Client: The site on my target, a PIN domain-containing protein, mixes greasy side chains with charged ones. How can a binder cover the first kind without stranding the second away from water? I have a 92-residue minibinder to start from.

Target sequence: MLIYLDVCCLNRPFDDQFQERIRLESEAVLTILNGGEKEKWRLLNSEAIEFEISAIPEEERKKKVAALTAIAQEKTKMDEKIKLRARELEKIGMKAYDALHLACAEYGGAEVFLTTDDKLLRKAKRNRNKLKIRVENPVLWLMEVTKSEHSSNES

Starting binder: NLTEEAKEIASDLPSARFQFRAITTLIKELNKYLKKNGKFKEYQKKRLKELRKRLQDALKKYKDGKITIKEFLEQLFDLADELAEIYDEITQ

This is the structural model for those sequences.
């Protein structure tokens, strides 16, 4: 299992935890990162993730988010095929950064793309047949994985 | 083997807490989405209400000792599956 977390997921643990949804998404992201560190599944970084992180204006936030990318075992390096794919995704309405992240995740061989961006989630669902990767919220994805692990523990 | 049983209980309780919190929070978010868009799909609103009632009933049975932590978690998985279906239908 190879998982791509977009930058909004990586930011979640450092966002204001006042809202119950943000706390829940933060917990899910931290659980997924911990699973990656313990090799329960693998995490995919990319040059798109690194470029977006480098643009974070607050230095403390930037350092903390960048530190999380070090957990990833694999990294997508952008090339011409990824850039062409990102242009295709923009034509179906994806924002520039979203298109690049999706293209990196697809070509890096991730099985799932995780995001907390509801607009991206809805857009991905409407365009499912044009995407080569599942796009899910980290909470919903972790709920599904937890069920699957429980079912396999029947001995 | 008591050690293996203890490990299963230690795993099931955090999983049940996560599932319960996630279901509760997502029901609230879906209700906000339905209201904010100026449309109440009465069918989906009713499904969310029934789901919340079933969630509360399952918790009460667990707290009353009528079902085990494993049985509670399995009921939470069933509720989560239905919630995911509702989520997909509402957000398409």

Consultant: The structures and binding outcomes here are all computed, not measured. The site is mostly helical, with the target's Leu24, Val139, Leu140, Leu142 and Met143 supplying nonpolar surface, and its glutamates, arginines and lysines supplying charge. The binder meets it with helices 1 and 3. Each round is compared with the parent sequence, meaning the best design so far.

Client: Should I expect K7R/T25I to boost binding?

Consultant: Yes, a boost is predicted. Both replacements are in helix 1. The binder's Thr25 rests against the target's Arg21 and Leu24, and isoleucine keeps those contacts while also reaching the target's Glu20. Exchanging a hydroxyl for more hydrocarbon plausibly suits the leucine and the carbon stems of the charged residues. Position 7 has no stable contact as lysine or arginine, so Ile25 is the likelier cause, though the pair is not separated. Both carry forward into the parent sequence.

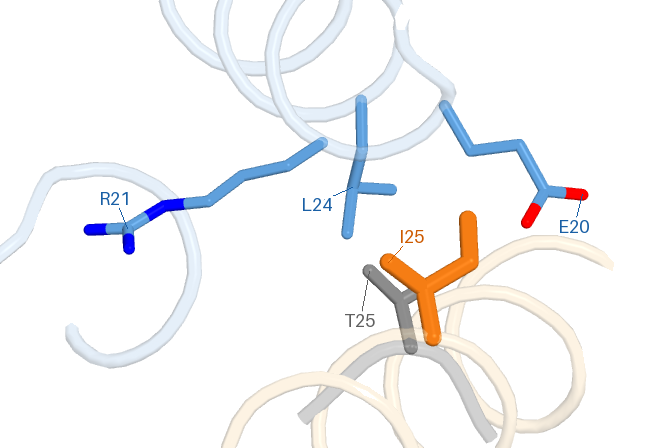
T25I beside the target's Glu20, Arg21 and Leu24, with the old side chain gray, the new one orange and target residues blue. Throughout, dashed lines are the polar contacts of just the one model drawn; a bond that most other predictions lack is treated as absent in the text.

Client: With A22V/E29V, does the binder become less sticky toward the target?

Consultant: Yes, much less sticky in the prediction, and no reliable bound structure emerges. In the parent's helix 1, Ala22 nestles against the target's Leu24 and Met143, while Glu29 forms a salt bridge, a pairing of opposite charges, with the target's Arg21. Valine may crowd the first spot and cannot supply the charge at the second. Either could be responsible.

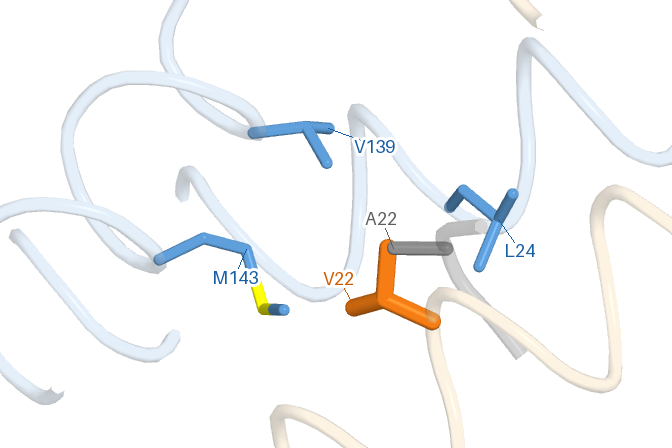
A22V with the target's Leu24, Val139 and Met143.

Client: I need a binder at least as good as the parent sequence. Does Y33W/L73A clear that bar?

Consultant: No, it is predicted to fall far short. Position 33, in helix 1, only grazes the target's Arg122 with either ring. In helix 3, Leu73 lies against the target's His150, which alanine hardly reaches. Lost packing may contribute, but the tryptophan could also carry a cost.

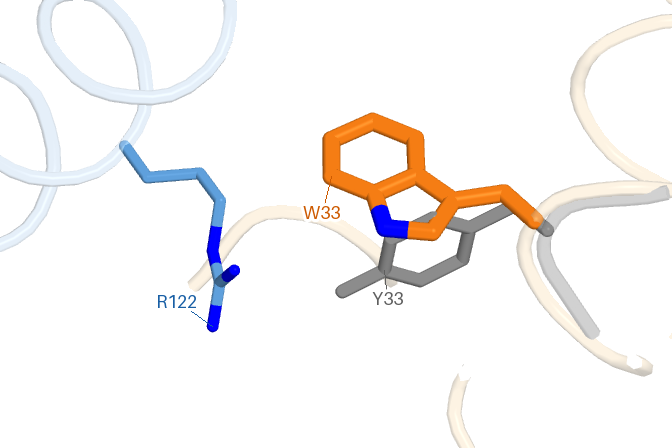
Y33W near the target's Arg122.

Client: Is binding impaired by D81N?

Consultant: Yes, the prediction is that it's impaired. The binder's Asp81, in helix 3, packs against the target's Lys147 and makes a salt bridge to it. Asparagine is about the same size but neutral, and offers a hydrogen bond instead. The binder's Phe18 also loses touch with the target's Leu24. I infer that the charge matters here.

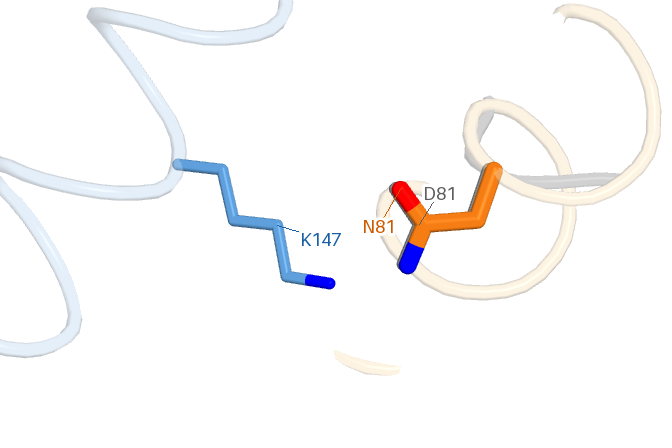
D81N beside the target's Lys147.

Client: Can I expect a boost from I25F/F77V?

Consultant: No, expect a steep decline. Phenylalanine at binder position 25 keeps the target's Arg21 and Leu24 but loses Glu20. In helix 3, Phe77 spans the target's Thr146, Lys147 and His150, whereas the smaller valine reaches only Lys147. The binder's Phe18 gains contact with the target's Ala28 and Val139, but its Ala22 leaves the target's Leu24 and its Glu29 bridge breaks. The damage spreads beyond the replaced positions, and I can't assign it to either alone.

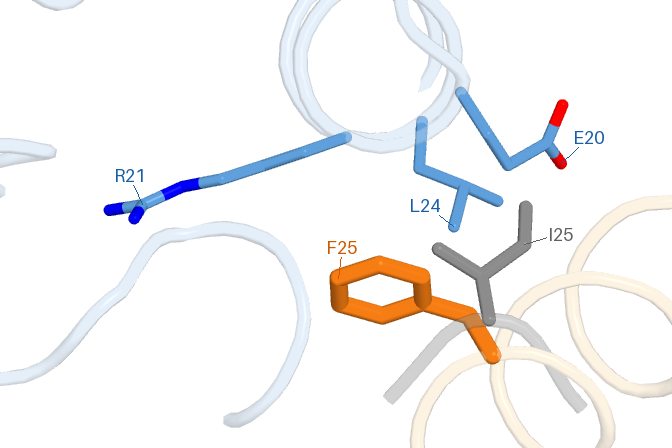
I25F with the target's Glu20, Arg21 and Leu24.

Client: Does D81Y make the binder less sticky?

Consultant: Yes, less sticky as modelled. The binder's tyrosine gives up the salt bridge to the target's Lys147 and finds no lasting contact in exchange. Like asparagine, it is neutral, which again points to the missing charge.

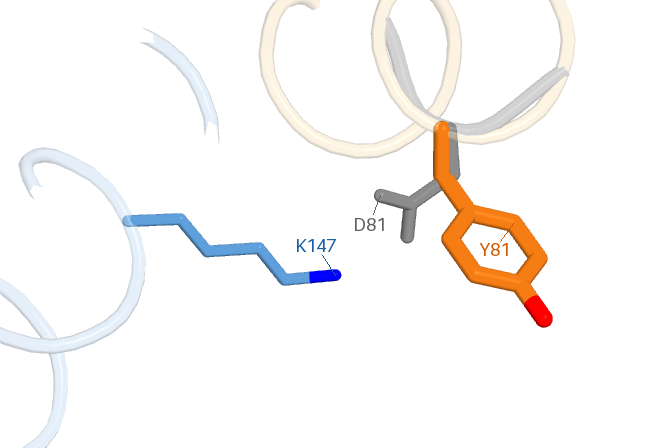
D81Y near the target's Lys147.

Client: Does Q19E/I25N at least match the parent sequence?

Consultant: No, it is computed to fall far short, with no trustworthy placement on the target. The parent's Gln19, in helix 1, lies against the target's Met143 and hydrogen-bonds to its backbone. Glutamate lacks the amide that can donate such a bond, and asparagine at binder position 25 puts a polar group where isoleucine covers the target's Leu24. Both are plausible liabilities, but neither is isolated.

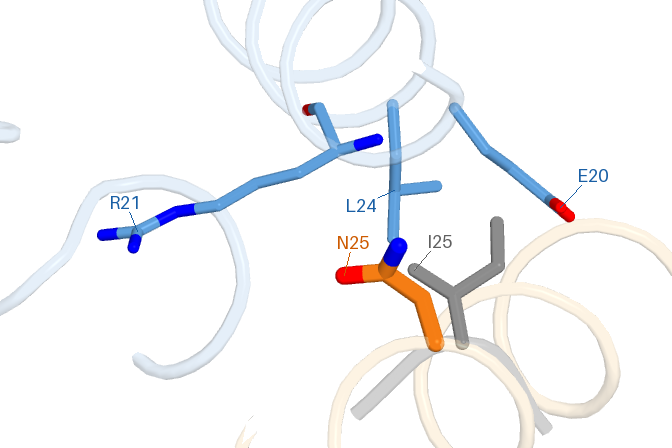
I25N with the target's Glu20, Arg21 and Leu24.

Client: Would D81H/Y87W impair binding?

Consultant: Yes, impairment is predicted. Histidine at binder position 81 only brushes the target's Lys147, and the salt bridge is gone. Further along helix 3, tryptophan keeps Tyr87's contact with the target's Leu140. The result fits the other losses of Asp81, leaving the tryptophan's own effect unknown.

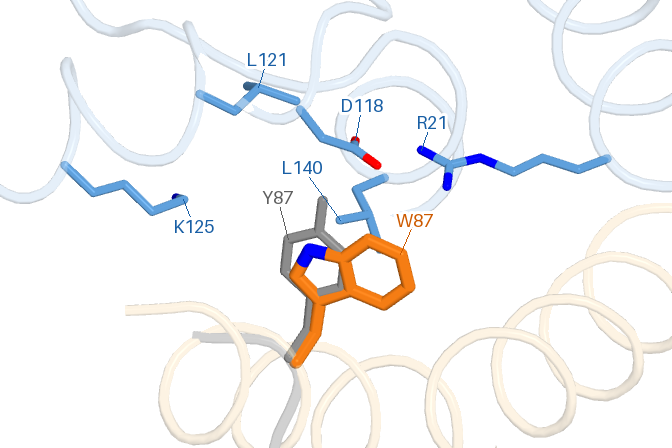
Y87W with the target's Arg21, Asp118, Leu121, Lys125 and Leu140.

Client: Should L26M improve binding?

Consultant: No, expect a decline. The binder's Leu26, in helix 1, packs against the target's Leu140, but methionine settles into no consistent contact. The binder's Phe18 also slips off the target's Leu24. Both side chains are nonpolar, so leucine's branched shape probably fits better than a flexible, unbranched chain.

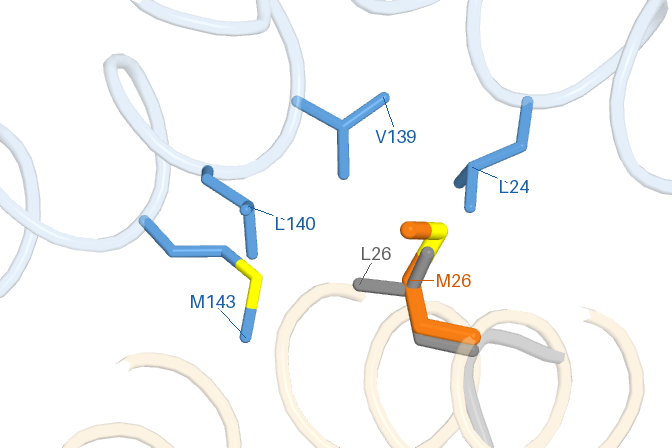
L26M with the target's Leu24, Val139, Leu140 and Met143.

Client: Is the A22E variant less sticky?

Consultant: Yes, it is predicted to be far less sticky, and its binding position can't be assigned with confidence. The binder's Ala22 sits against the target's nonpolar Leu24 and Met143, where glutamate would add bulk and probably bury a charge. Together with the earlier valine variant, this suggests a spot suited to a small nonpolar residue.

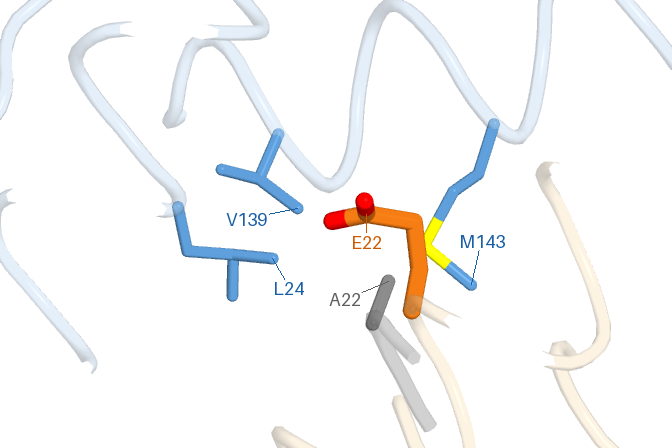
A22E with the target's Leu24, Val139 and Met143.

Client: Is D12F at least as good as the parent sequence?

Consultant: No, it falls well short in the prediction. The binder's Asp12, in helix 1, hardly touches the target's His150. Phenylalanine does pack against it, but the binder shifts on the target. The new contact doesn't explain the loss, though the shift may.

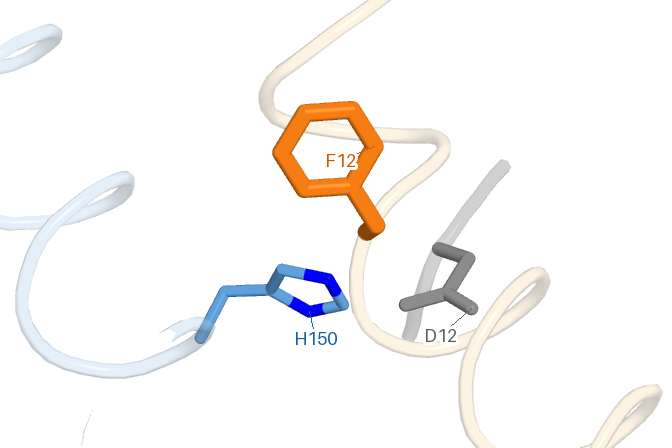
D12F beside the target's His150.

Client: Does E29Y impair binding?

Consultant: Yes, severely by the prediction, leaving no dependable model of the complex. The binder's Glu29 both packs against the target's Arg21 and pairs with its charge. An aromatic ring can stack on arginine, but here it apparently cannot stand in for the carboxylate.

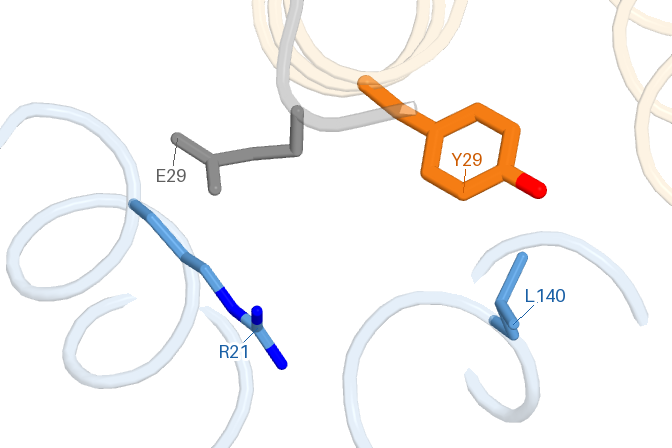
E29Y, with the variant laid onto the earlier design's pose, near the target's Arg21 and Leu140.

Client: Should I expect a boost from T91Y?

Consultant: Yes, a boost is likely. The binder's Thr91, at the end of helix 3, touches only the target's Arg122. Tyrosine packs against the target's Asp118, Leu121, Arg122 and Lys125, and hydrogen-bonds to Asp118. A broad ring with a polar tip seems well suited to this mixed surface. The binder's Asp88 now also packs against the target's Lys125, though it comes near the like charge of the target's Glu136. Tyr91 carries forward, so the parent sequence now holds K7R/T25I/T91Y.

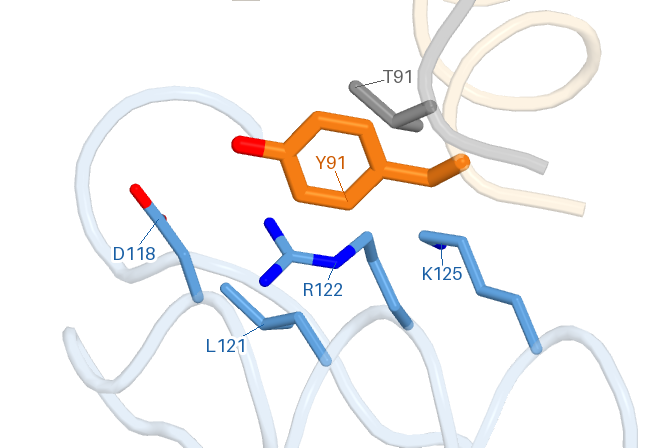
T91Y with the target's Asp118, Leu121, Arg122 and Lys125.

Client: With E29A, does the binder become less sticky?

Consultant: Yes, a large drop is predicted. Alanine loses both the packing and the salt bridge with the target's Arg21, and the binder's Asp88 stops packing against the target's Lys125. Since a small neutral residue and a large one both fare badly at binder position 29, the charge pair is probably what counts.

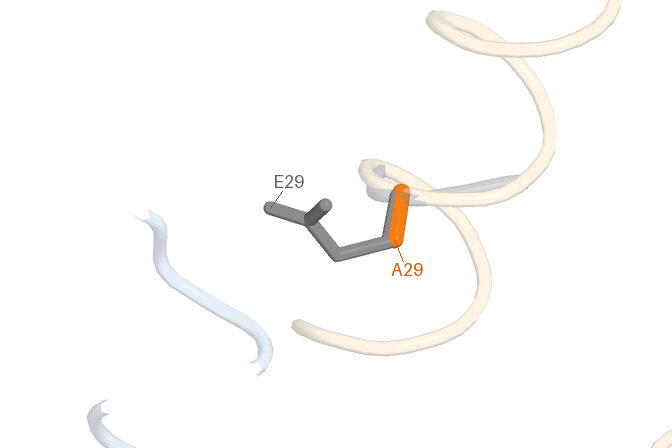
E29A, with the old binder laid onto the new pose and no target residue close enough to draw.

Client: Does P14M/E29A clear the bar set by the parent sequence?

Consultant: No, it is expected to miss by a wide margin. Position 14, in helix 1, has no persistent contact as proline or methionine, and Ala29 only skims the target's Arg21. The binder shifts, its Tyr33 leaving the target's Arg122 and its Tyr87 leaving the target's Lys125. Its Asp88 moves away from the target's Glu136, but neither that nor the methionine evidently makes up for losing Glu29.

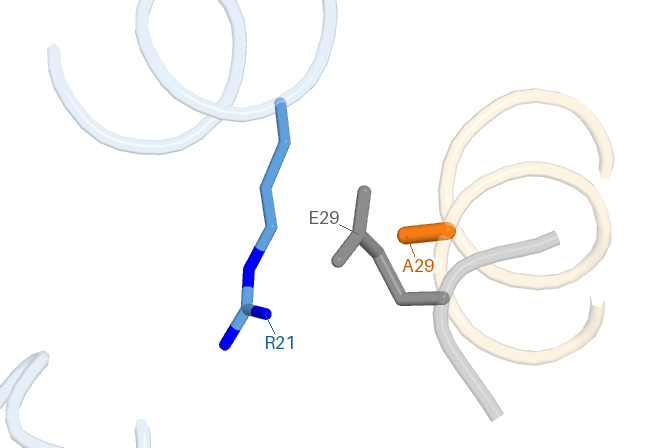
E29A near the target's Arg21.

Client: Is binding impaired by E74A?

Consultant: No, it's predicted to be roughly preserved. The binder's Glu74, in helix 3, has only a glancing contact with the target's His150, and alanine has no regular contact, so little seems at stake. With no clear gain, the parent sequence keeps Glu74.

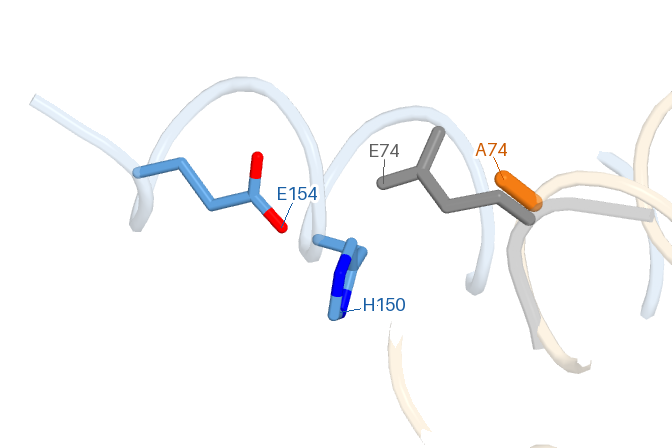
E74A near the target's His150 and Glu154.

Client: Should I expect E8K/E29A to boost binding?

Consultant: No, expect a sharp decline. In helix 1, Glu8 makes no stable contact, and lysine merely brushes the target's Asn153. The binder's Ala29 again has only slight contact with the target's Arg21 and no salt bridge. E29A alone already brings a large predicted loss, and the lysine doesn't rescue it.

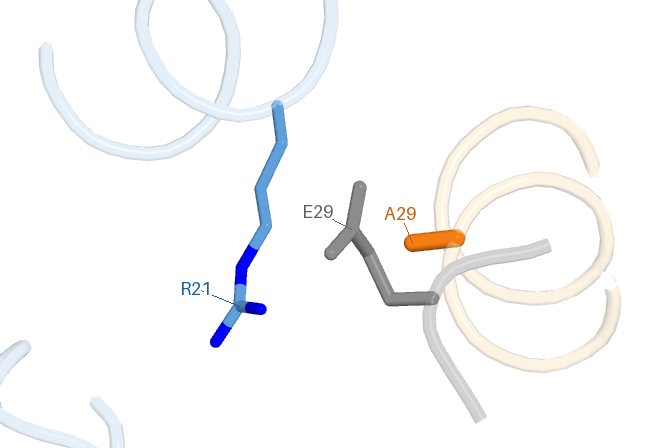
E29A beside the target's Arg21.

Client: Which design is best overall?

Consultant: The one carrying K7R/T25I/T91Y. It is predicted to bind far better than the start, with a confidently modelled interface.

Final binder: NLTEEAREIASDLPSARFQFRAITILIKELNKYLKKNGKFKEYQKKRLKELRKRLQDALKKYKDGKITIKEFLEQLFDLADELAEIYDEIYQ

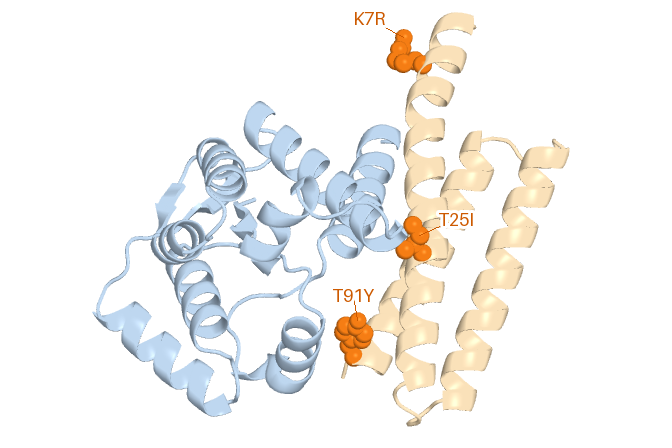
The whole final complex, target pale blue and binder pale orange, with side chains that differ from the start as orange spheres.

Client: So what does this target want from a binder?

Consultant: The predictions favor a closely fitted nonpolar center flanked by matched charges. On the binder, that means Phe18 and a small Ala22 against the target's Leu24 and Met143, branched Leu26 against its Leu140, and probably isoleucine at position 25. The binder's Gln19 hydrogen bond and its Leu73 and Phe77 packing look worth keeping, although those residues are only changed in pairs.

Around that center, the predictions favor acidic residues at binder positions 29 and 81, facing the target's Arg21 and Lys147, and tyrosine at 91, reaching the target's Asp118. The binder's Arg21, Lys28 and Asp88 also pair with the target's Glu27, Glu20 and Lys125, respectively, but are untested. The predictions argue against neutralizing the binder's Glu29 or Asp81, putting bulk or charge at 22, swapping its Leu26 for methionine, or placing phenylalanine at 12.